# Designing a minibinder for a Ferroglobus MoaD family protein

A methionine, flanked by an aspartate and a lysine on a surface loop, marks this site on the target, a MoaD family protein from Ferroglobus. Nearby helices and loops present a mix of nonpolar and charged side chains to an 87-residue helical minibinder.

Target sequence: MIKLIVFVKYLGYFSQIIGKREEKVSLDKGATVEVLLQNLAKKYGRKFEEAVASRAFRSAVILVNGEQADMKRKLNHGDNVVISFPMGGGSLRVCPRN

Starting binder: SSSSESLLQGTFLMFMIVVKKNRELGIRVMRIALGPGASDEEAEEIVEEFLSSDEGGYVLAKYLSDEQLERLYDVAREAYEEYERSQ

Predicted structure:
Amino acid sequence: MIKLIVFVKYLGYFSQIIGKREEKVSLDKGATVEVLLQNLAKKYGRKFEEAVASRAFRSAVILVNGEQADMKRKLNHGDNVVISFPMGGGSLRVCPRN
Amino acid sequence: SSSSESLLQGTFLMFMIVVKKNRELGIRVMRIALGPGASDEEAEEIVEEFLSSDEGGYVLAKYLSDEQLERLYDVAREAYEEYERSQ
Repeated sequence: MIKLIVFVKYLGYFSQIIGKREEKVSLDKGATVEVLLQNLAKKYGRKFEEAVASRAFRSAVILVNGEQADMKRKLNHGDNVVISFPMGGGSLRVCPRN
Repeated sequence: SSSSESLLQGTFLMFMIVVKKNRELGIRVMRIALGPGASDEEAEEIVEEFLSSDEGGYVLAKYLSDEQLERLYDVAREAYEEYERSQ
């Protein structure tokens, strides 16, 4: 079985919930964005579930190599995946300083 | 975002979480999301296809309008919270 490695970055709220800003994720060859999301749900359990249950998640954006991707997008070895909340979707009163 | 893809991915994940915890709860949630004209059999058939498919998100898009997807997310989220309180 051949594996792929993708580099996942978590921005904003996701980074806080997951507890890290980035990681390498190993996937089976042929994996899609949907499969990646399922693997993250399995890996992080309740933390991920609570993030999904927050209404802000419905505004999340998934980028693959800088391009917005749908769930059927197949991933390649070395792909950079970003999972973020759009600024316009956040309801937090405080913006952290850079 | 109001993008159909963002709605689909969020709804897929929320529903997957619920149906994996309790299949019968997932069927009830789907039945509510489809609306008052749908049958329990219709809801069960969609859930079975969802669970058997490698493209579960597109099973949802195949059967549900954007309005039904929004409702599915909302009902699934409430069911998730209730399920978690009962554990």

All structures and outcomes here are computed rather than measured, so experiments could tell a different story. Each trial makes one substitution in the reference, the best design so far, and is judged against it.

## Trial 1

Would the Tyr58→Glu variant hurt the binder's grip on the target? No, it is predicted to improve it. On the binder's fourth helix, both the old ring and the new glutamate lie against target Lys72. A negative charge plausibly suits that lysine better, although no salt bridge appears. Binder Glu70 also gains contact with target Arg58. This variant becomes the reference.

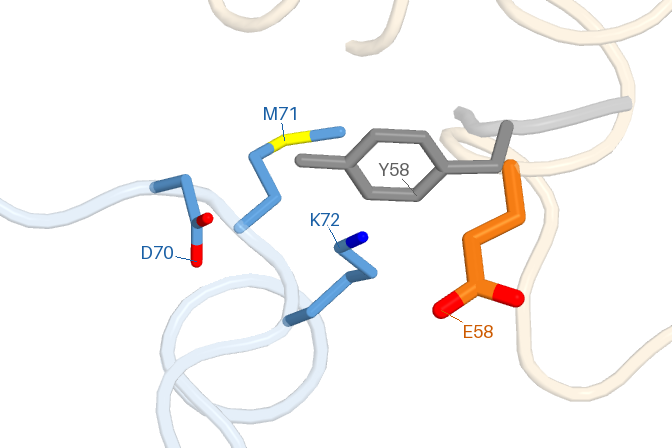
Tyr58→Glu beside target Asp70, Met71 and Lys72, with the old side chain gray, the new one orange and target residues blue. These views use one predicted model apiece and draw its polar contacts as dashes; the text goes by what most predictions agree on, which may be fewer bonds.

## Trial 2

Suppose Asp54→Lys were introduced into the binder. What would happen to its predicted binding? Probably little change at all. This loop residue only grazes target Glu34 with either charge, which may be why the reversal matters so little. The reference keeps Asp54.

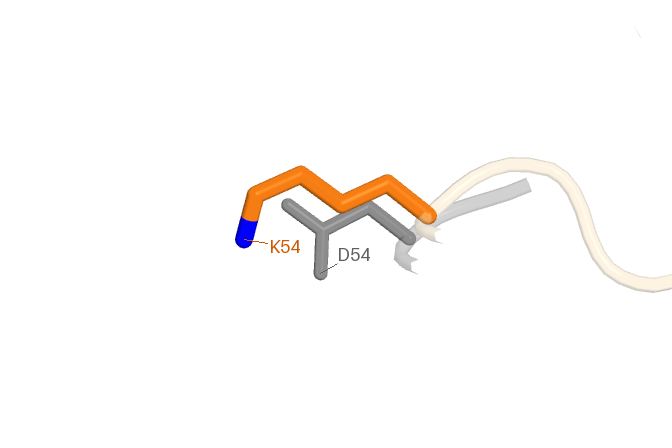
Asp54→Lys, with no target residue near enough to be drawn.

## Trial 3

Does Ile17→Leu leave the binder's affinity intact? No, predicted affinity drops sharply. Ile17, on the first helix, rests against target Glu49 and Val52, whereas the leucine variant cannot be placed reliably on the target. Both side chains are equally large and nonpolar, so the fit may depend on where the chain branches. Ile17 stays.

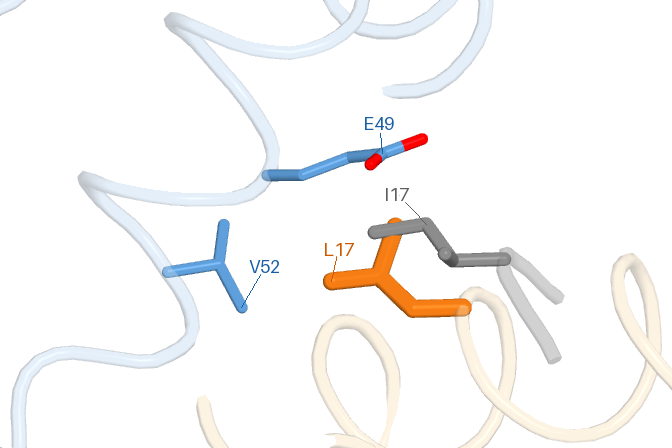
Ile17→Leu with target Glu49 and Val52.

## Trial 4

How does Gln87→Asp alter the interaction between binder and target? The modelled interaction is diminished. The binder's C-terminal glutamine has no lasting partner, while aspartate forms a salt bridge with target Arg46. Binder Arg77 also gains a hydrogen bond to the backbone of target Ala53. These apparent gains leave the decline unexplained, and the substitution is dropped.

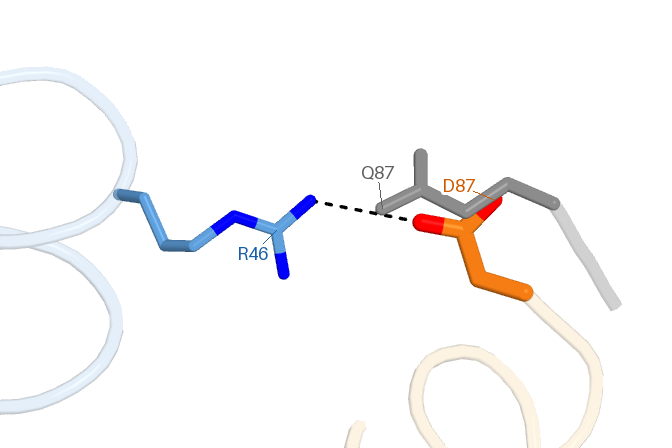
Gln87→Asp with target Arg46.

## Trial 5

If you tried Phe12→His in the binder, what outcome would you anticipate? A steep decline in predicted binding. Phe12 extends from the first helix to target Glu34, Gln38 and Met71. With histidine, no dependable binding arrangement emerges. Its smaller, more polar ring probably covers the methionine and the neighbouring carbon chains less well. Phe12 is retained.

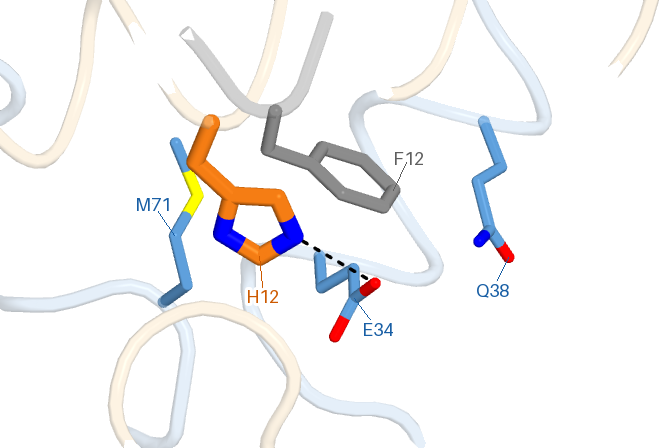
Phe12→His among target Glu34, Gln38 and Met71.

## Trial 6

Would the Arg77→Tyr variant hurt the binder's grip? Yes, it is expected to weaken binding. On the fifth helix, arginine touches target Ala53, and tyrosine reaches Ala56 as well. However, binder Leu13 trades target Phe57 for Phe85, and binder Met14 and Tyr73 lose contacts with target Val52. The ring may be nudging the binder out of position. Arg77 remains.

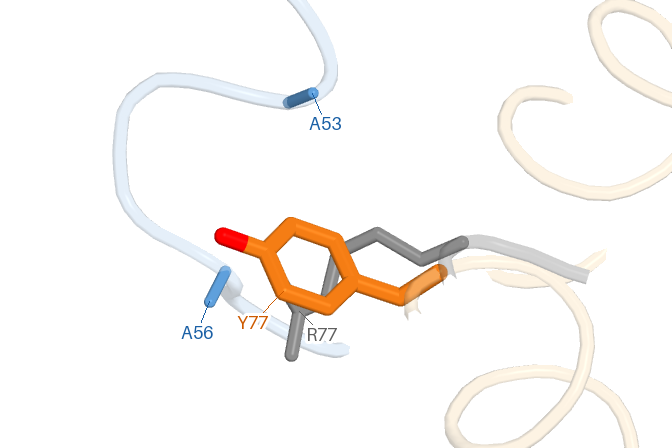
Arg77→Tyr beside target Ala53 and Ala56.

## Trial 7

Suppose Gly10→Leu were introduced. What would happen to binding? The prediction is little change. Glycine, on the first helix, merely skims target Val52 and Phe57, while leucine reaches target Arg58, Ser59 and Phe85. Meanwhile, binder Leu13 shifts from target Phe57 to Phe85, so gains and losses may cancel. The reference is unchanged.

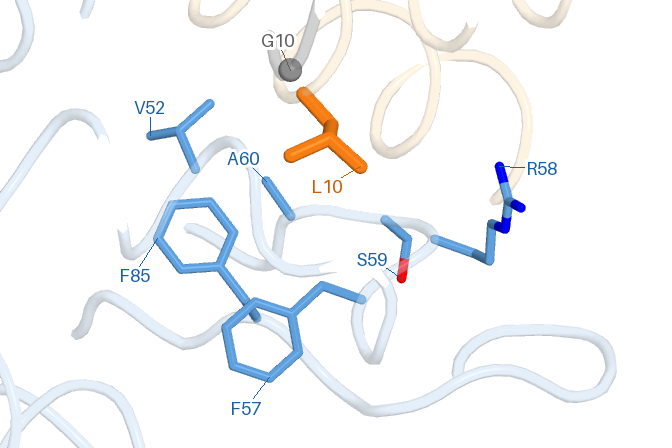
Gly10→Leu near target Val52, Phe57, Arg58, Ser59, Ala60 and Phe85.

## Trial 8

Does Gln87→Thr leave the binder's affinity intact? Yes, computed affinity is about the same. Neither side chain settles against the target, as one might expect of neutral polar residues at the end of a chain. Gln87 stays.

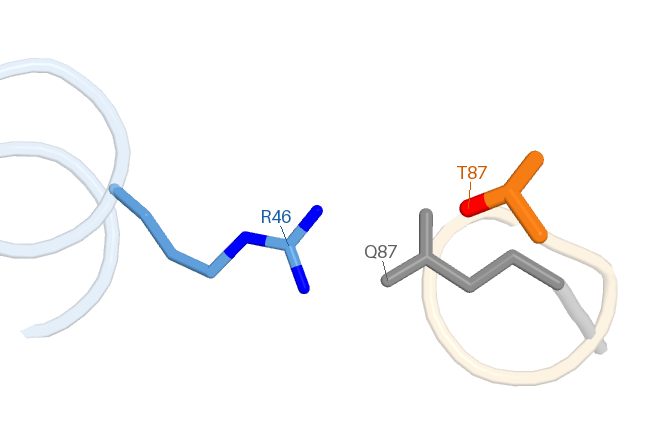
Gln87→Thr near target Arg46.

## Trial 9

How does Glu58→Lys in the binder alter the interaction? It is predicted to diminish it. Glutamate lies against target Lys72, but the new lysine finds no stable partner, and binder Phe12 loses contact with target Gln38. Repulsion between the lysines is a likely cause, consistent with glutamate outperforming neutral tyrosine here. Glu58 is kept.

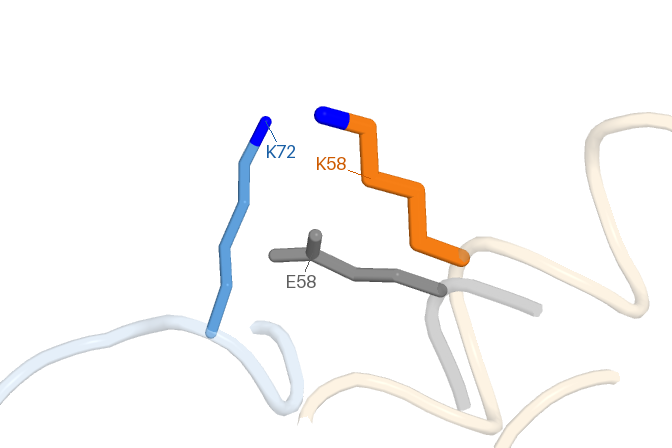
Glu58→Lys with target Lys72.

## Trial 10

If you tried Leu13→Lys, what outcome would you anticipate? A large decline in modelled binding. Leu13, on the first helix, sits in a hydrophobic patch formed by target Leu37, Phe48, Val52 and Phe57. The lysine variant has no trustworthy placement, probably because burying a charge among these side chains is costly. Leu13 is retained.

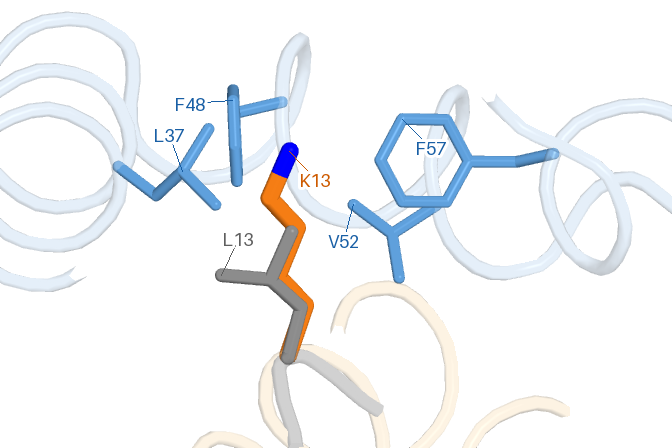
Leu13→Lys laid onto the earlier design's pose, among target Leu37, Phe48, Val52 and Phe57.

## Trial 11

Would the Gly57→Ala variant hurt the binder's grip? No, it should improve it, according to the prediction. This fourth-helix residue keeps its backbone hydrogen bond to target Glu34 and adds contact with target Met71, which binder Leu8 no longer touches. The methyl group may fill a small gap, and alanine generally stabilizes helices better than glycine. The new reference carries Ala57 and Glu58.

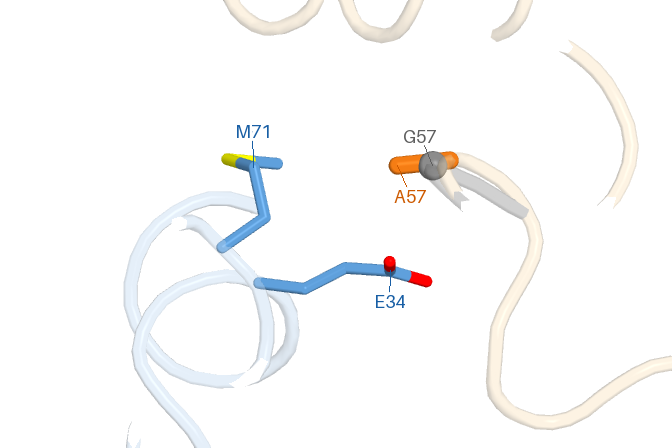
Gly57→Ala with target Glu34 and Met71.

## Trial 12

Suppose Gly10→Arg were introduced. What would happen to predicted binding? It would likely improve. Where glycine only brushes the target, arginine lies along target Phe57 and Arg58. Binder Ser6 gains a hydrogen bond to that arginine's backbone, and binder Gln9 moves from target Ile62 to Ser59 and Ala60, while binder Tyr73 loses backbone hydrogen bonds to the target.

Bulk alone seems insufficient, since leucine brought no gain in an earlier reference. Arginine's long, flexible chain may follow this loop better, despite the nearby positive charge. Arg10 joins Ala57 and Glu58 in the reference.

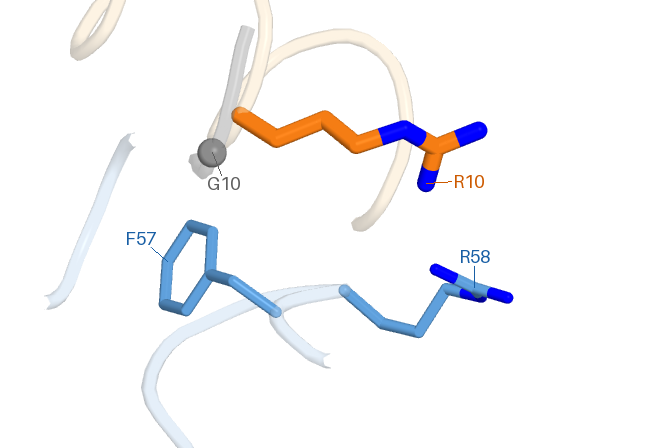
Gly10→Arg against target Phe57 and Arg58.

## Trial 13

Does Leu13→Phe leave the binder's affinity intact? No, predicted affinity falls steeply. Leucine nestles among target Leu37, Phe48, Val52 and Phe57, but with phenylalanine the binder's position becomes uncertain. Taken with the lysine result, this suggests that the patch selects for size and shape as well as nonpolar character. Leu13 stays.

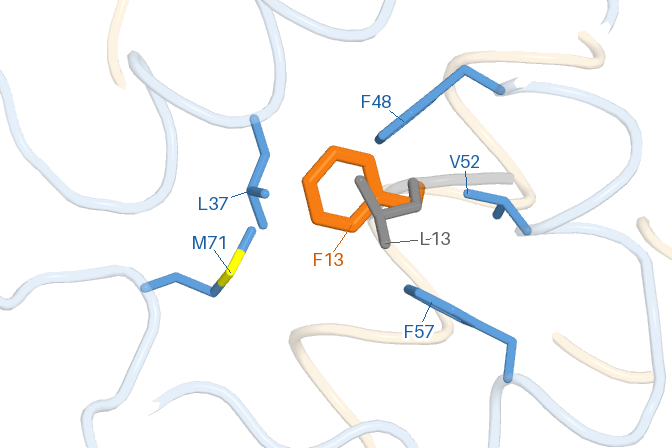
Leu13→Phe among target Leu37, Phe48, Val52, Phe57 and Met71.

## Trial 14

How does Ser6→Ala alter the interaction? It leaves the computed interaction essentially unaltered. Early in the first helix, serine forms hydrogen bonds with target Ser59 and the backbone of target Arg58, both of which alanine just grazes. Those bonds may offer little advantage over bonds to water. The reference keeps Ser6.

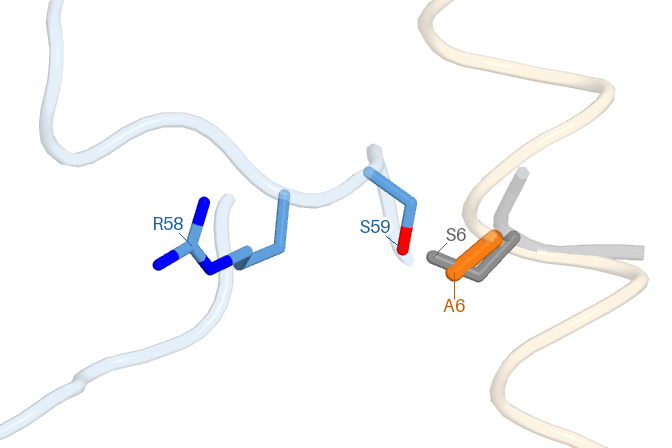
Ser6→Ala beside target Arg58 and Ser59.

## Trial 15

If you tried Tyr73→Arg, what outcome would you anticipate? A decline in predicted binding. This fifth-helix tyrosine now only skims target Phe57, and arginine makes no lasting contact. Binder Ser6 loses its hydrogen bond to the backbone of target Arg58, and binder Gln9 parts from target Ser59. The ring may therefore support the interface indirectly. Tyr73 remains.

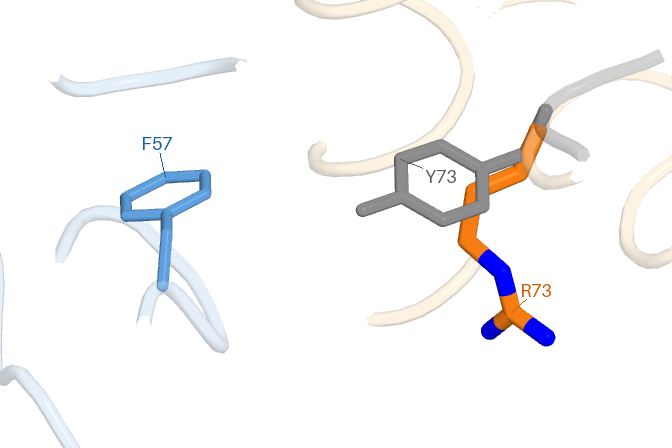
Tyr73→Arg near target Phe57.

## Trial 16

Would the Glu5→Asp variant hurt the binder's grip? No, modelled binding holds steady. At the start of the first helix, glutamate forms a hydrogen bond with the backbone of target Met71 but also presses against the like-charged target Asp70. The shorter aspartate gives up both, perhaps shedding a benefit and a penalty together. Glu5 is kept.

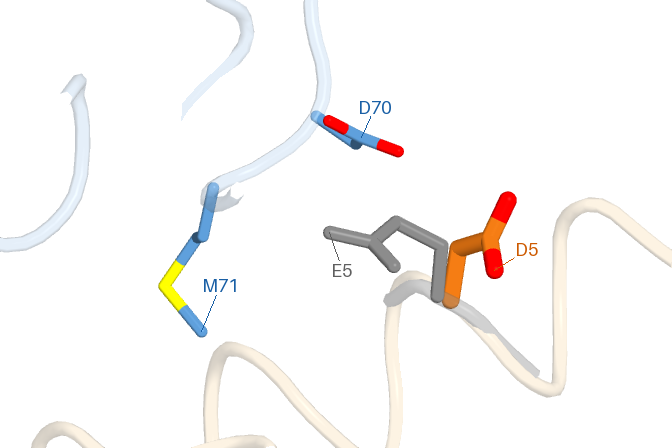
Glu5→Asp with target Asp70 and Met71.

## Trial 17

Suppose Met16→Phe were introduced. What would happen to binding? Little change is predicted. From the first helix, either side chain rests on target Gln38 and Ala41, so this spot seems to accept a flexible chain or a ring. A new hydrogen bond between binder Tyr80 and target Glu49 brings no evident advantage. Met16 stays.

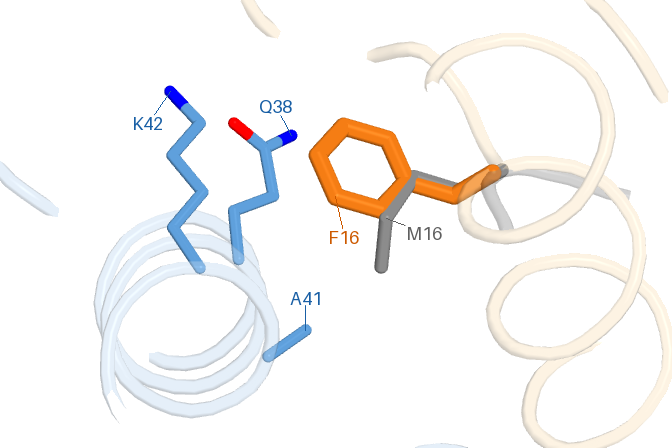
Met16→Phe beside target Gln38, Ala41 and Lys42.

## Trial 18

Does Asp54→Ser leave the binder's affinity intact? Yes, predicted affinity is essentially intact. In the current reference, this loop aspartate touches target Val35, whereas serine only brushes target Glu34. With lysine also tolerated earlier, the position appears to contribute little. The reference is unchanged.

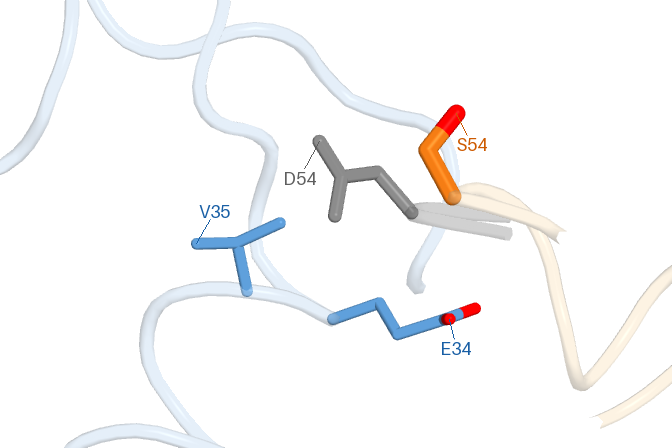
Asp54→Ser near target Glu34 and Val35.

## Trial 19

How does Glu55→Asp alter the interaction? The predicted interaction is greatly diminished. This loop glutamate makes only glancing contact with target Glu34. Aspartate gains a salt bridge to target Lys72 but holds its negative charge close to Glu34. Binder Ser6 and Gln9 also lose contacts along the target loop from Arg58 to Ala60. Repulsion and a shifted first helix may together outweigh the bridge. Glu55 is retained.

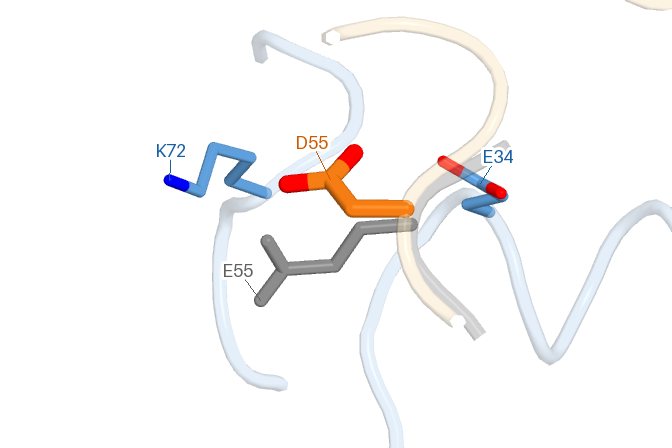
Glu55→Asp with target Glu34 and Lys72.

## The resulting design

The best design is the reference from trial 12, combining Tyr58→Glu, Gly57→Ala and Gly10→Arg. It is predicted to bind far better than the starting design, and its interface is modelled with confidence.

Final binder: SSSSESLLQRTFLMFMIVVKKNRELGIRVMRIALGPGASDEEAEEIVEEFLSSDEGAEVLAKYLSDEQLERLYDVAREAYEEYERSQ

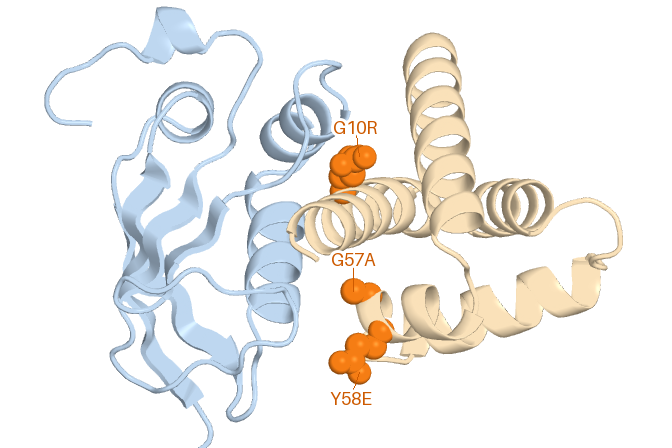
The final complex, with the target pale blue, the binder pale orange and side chains that differ from the start as orange spheres.

## What this target wants from a binder

The predictions favor a closely fitted nonpolar core on the binder's first helix. Leu13 meets target Leu37, Phe48, Val52 and Phe57, Ile17 lies against target Phe48, Glu49 and Val52, and Phe12 covers target Glu34, Gln38 and Met71. Every replacement tried at these positions is heavily disfavored, even leucine for isoleucine.

Around that core, the predictions favor a small alanine at binder position 57 against target Met71, an acidic residue at position 58 near target Lys72, and arginine at position 10 along target Phe57 and Arg58. Binder Tyr73, Arg77 and Glu55 each fare better than the one alternative tried. Binder Lys21 and Glu84 form salt bridges with target Glu49 and Arg46, respectively, but their importance is untested. Binder positions 5, 6, 16 and 54 tolerate the substitutions tried, and position 87 accepts threonine.

The predictions argue against charge or an aromatic ring at binder position 13, histidine at 12, lysine at 58, and aspartate at 55 or 87. Those aspartates each add a salt bridge yet lower predicted binding, so a new contact is best judged by how the whole interface fares.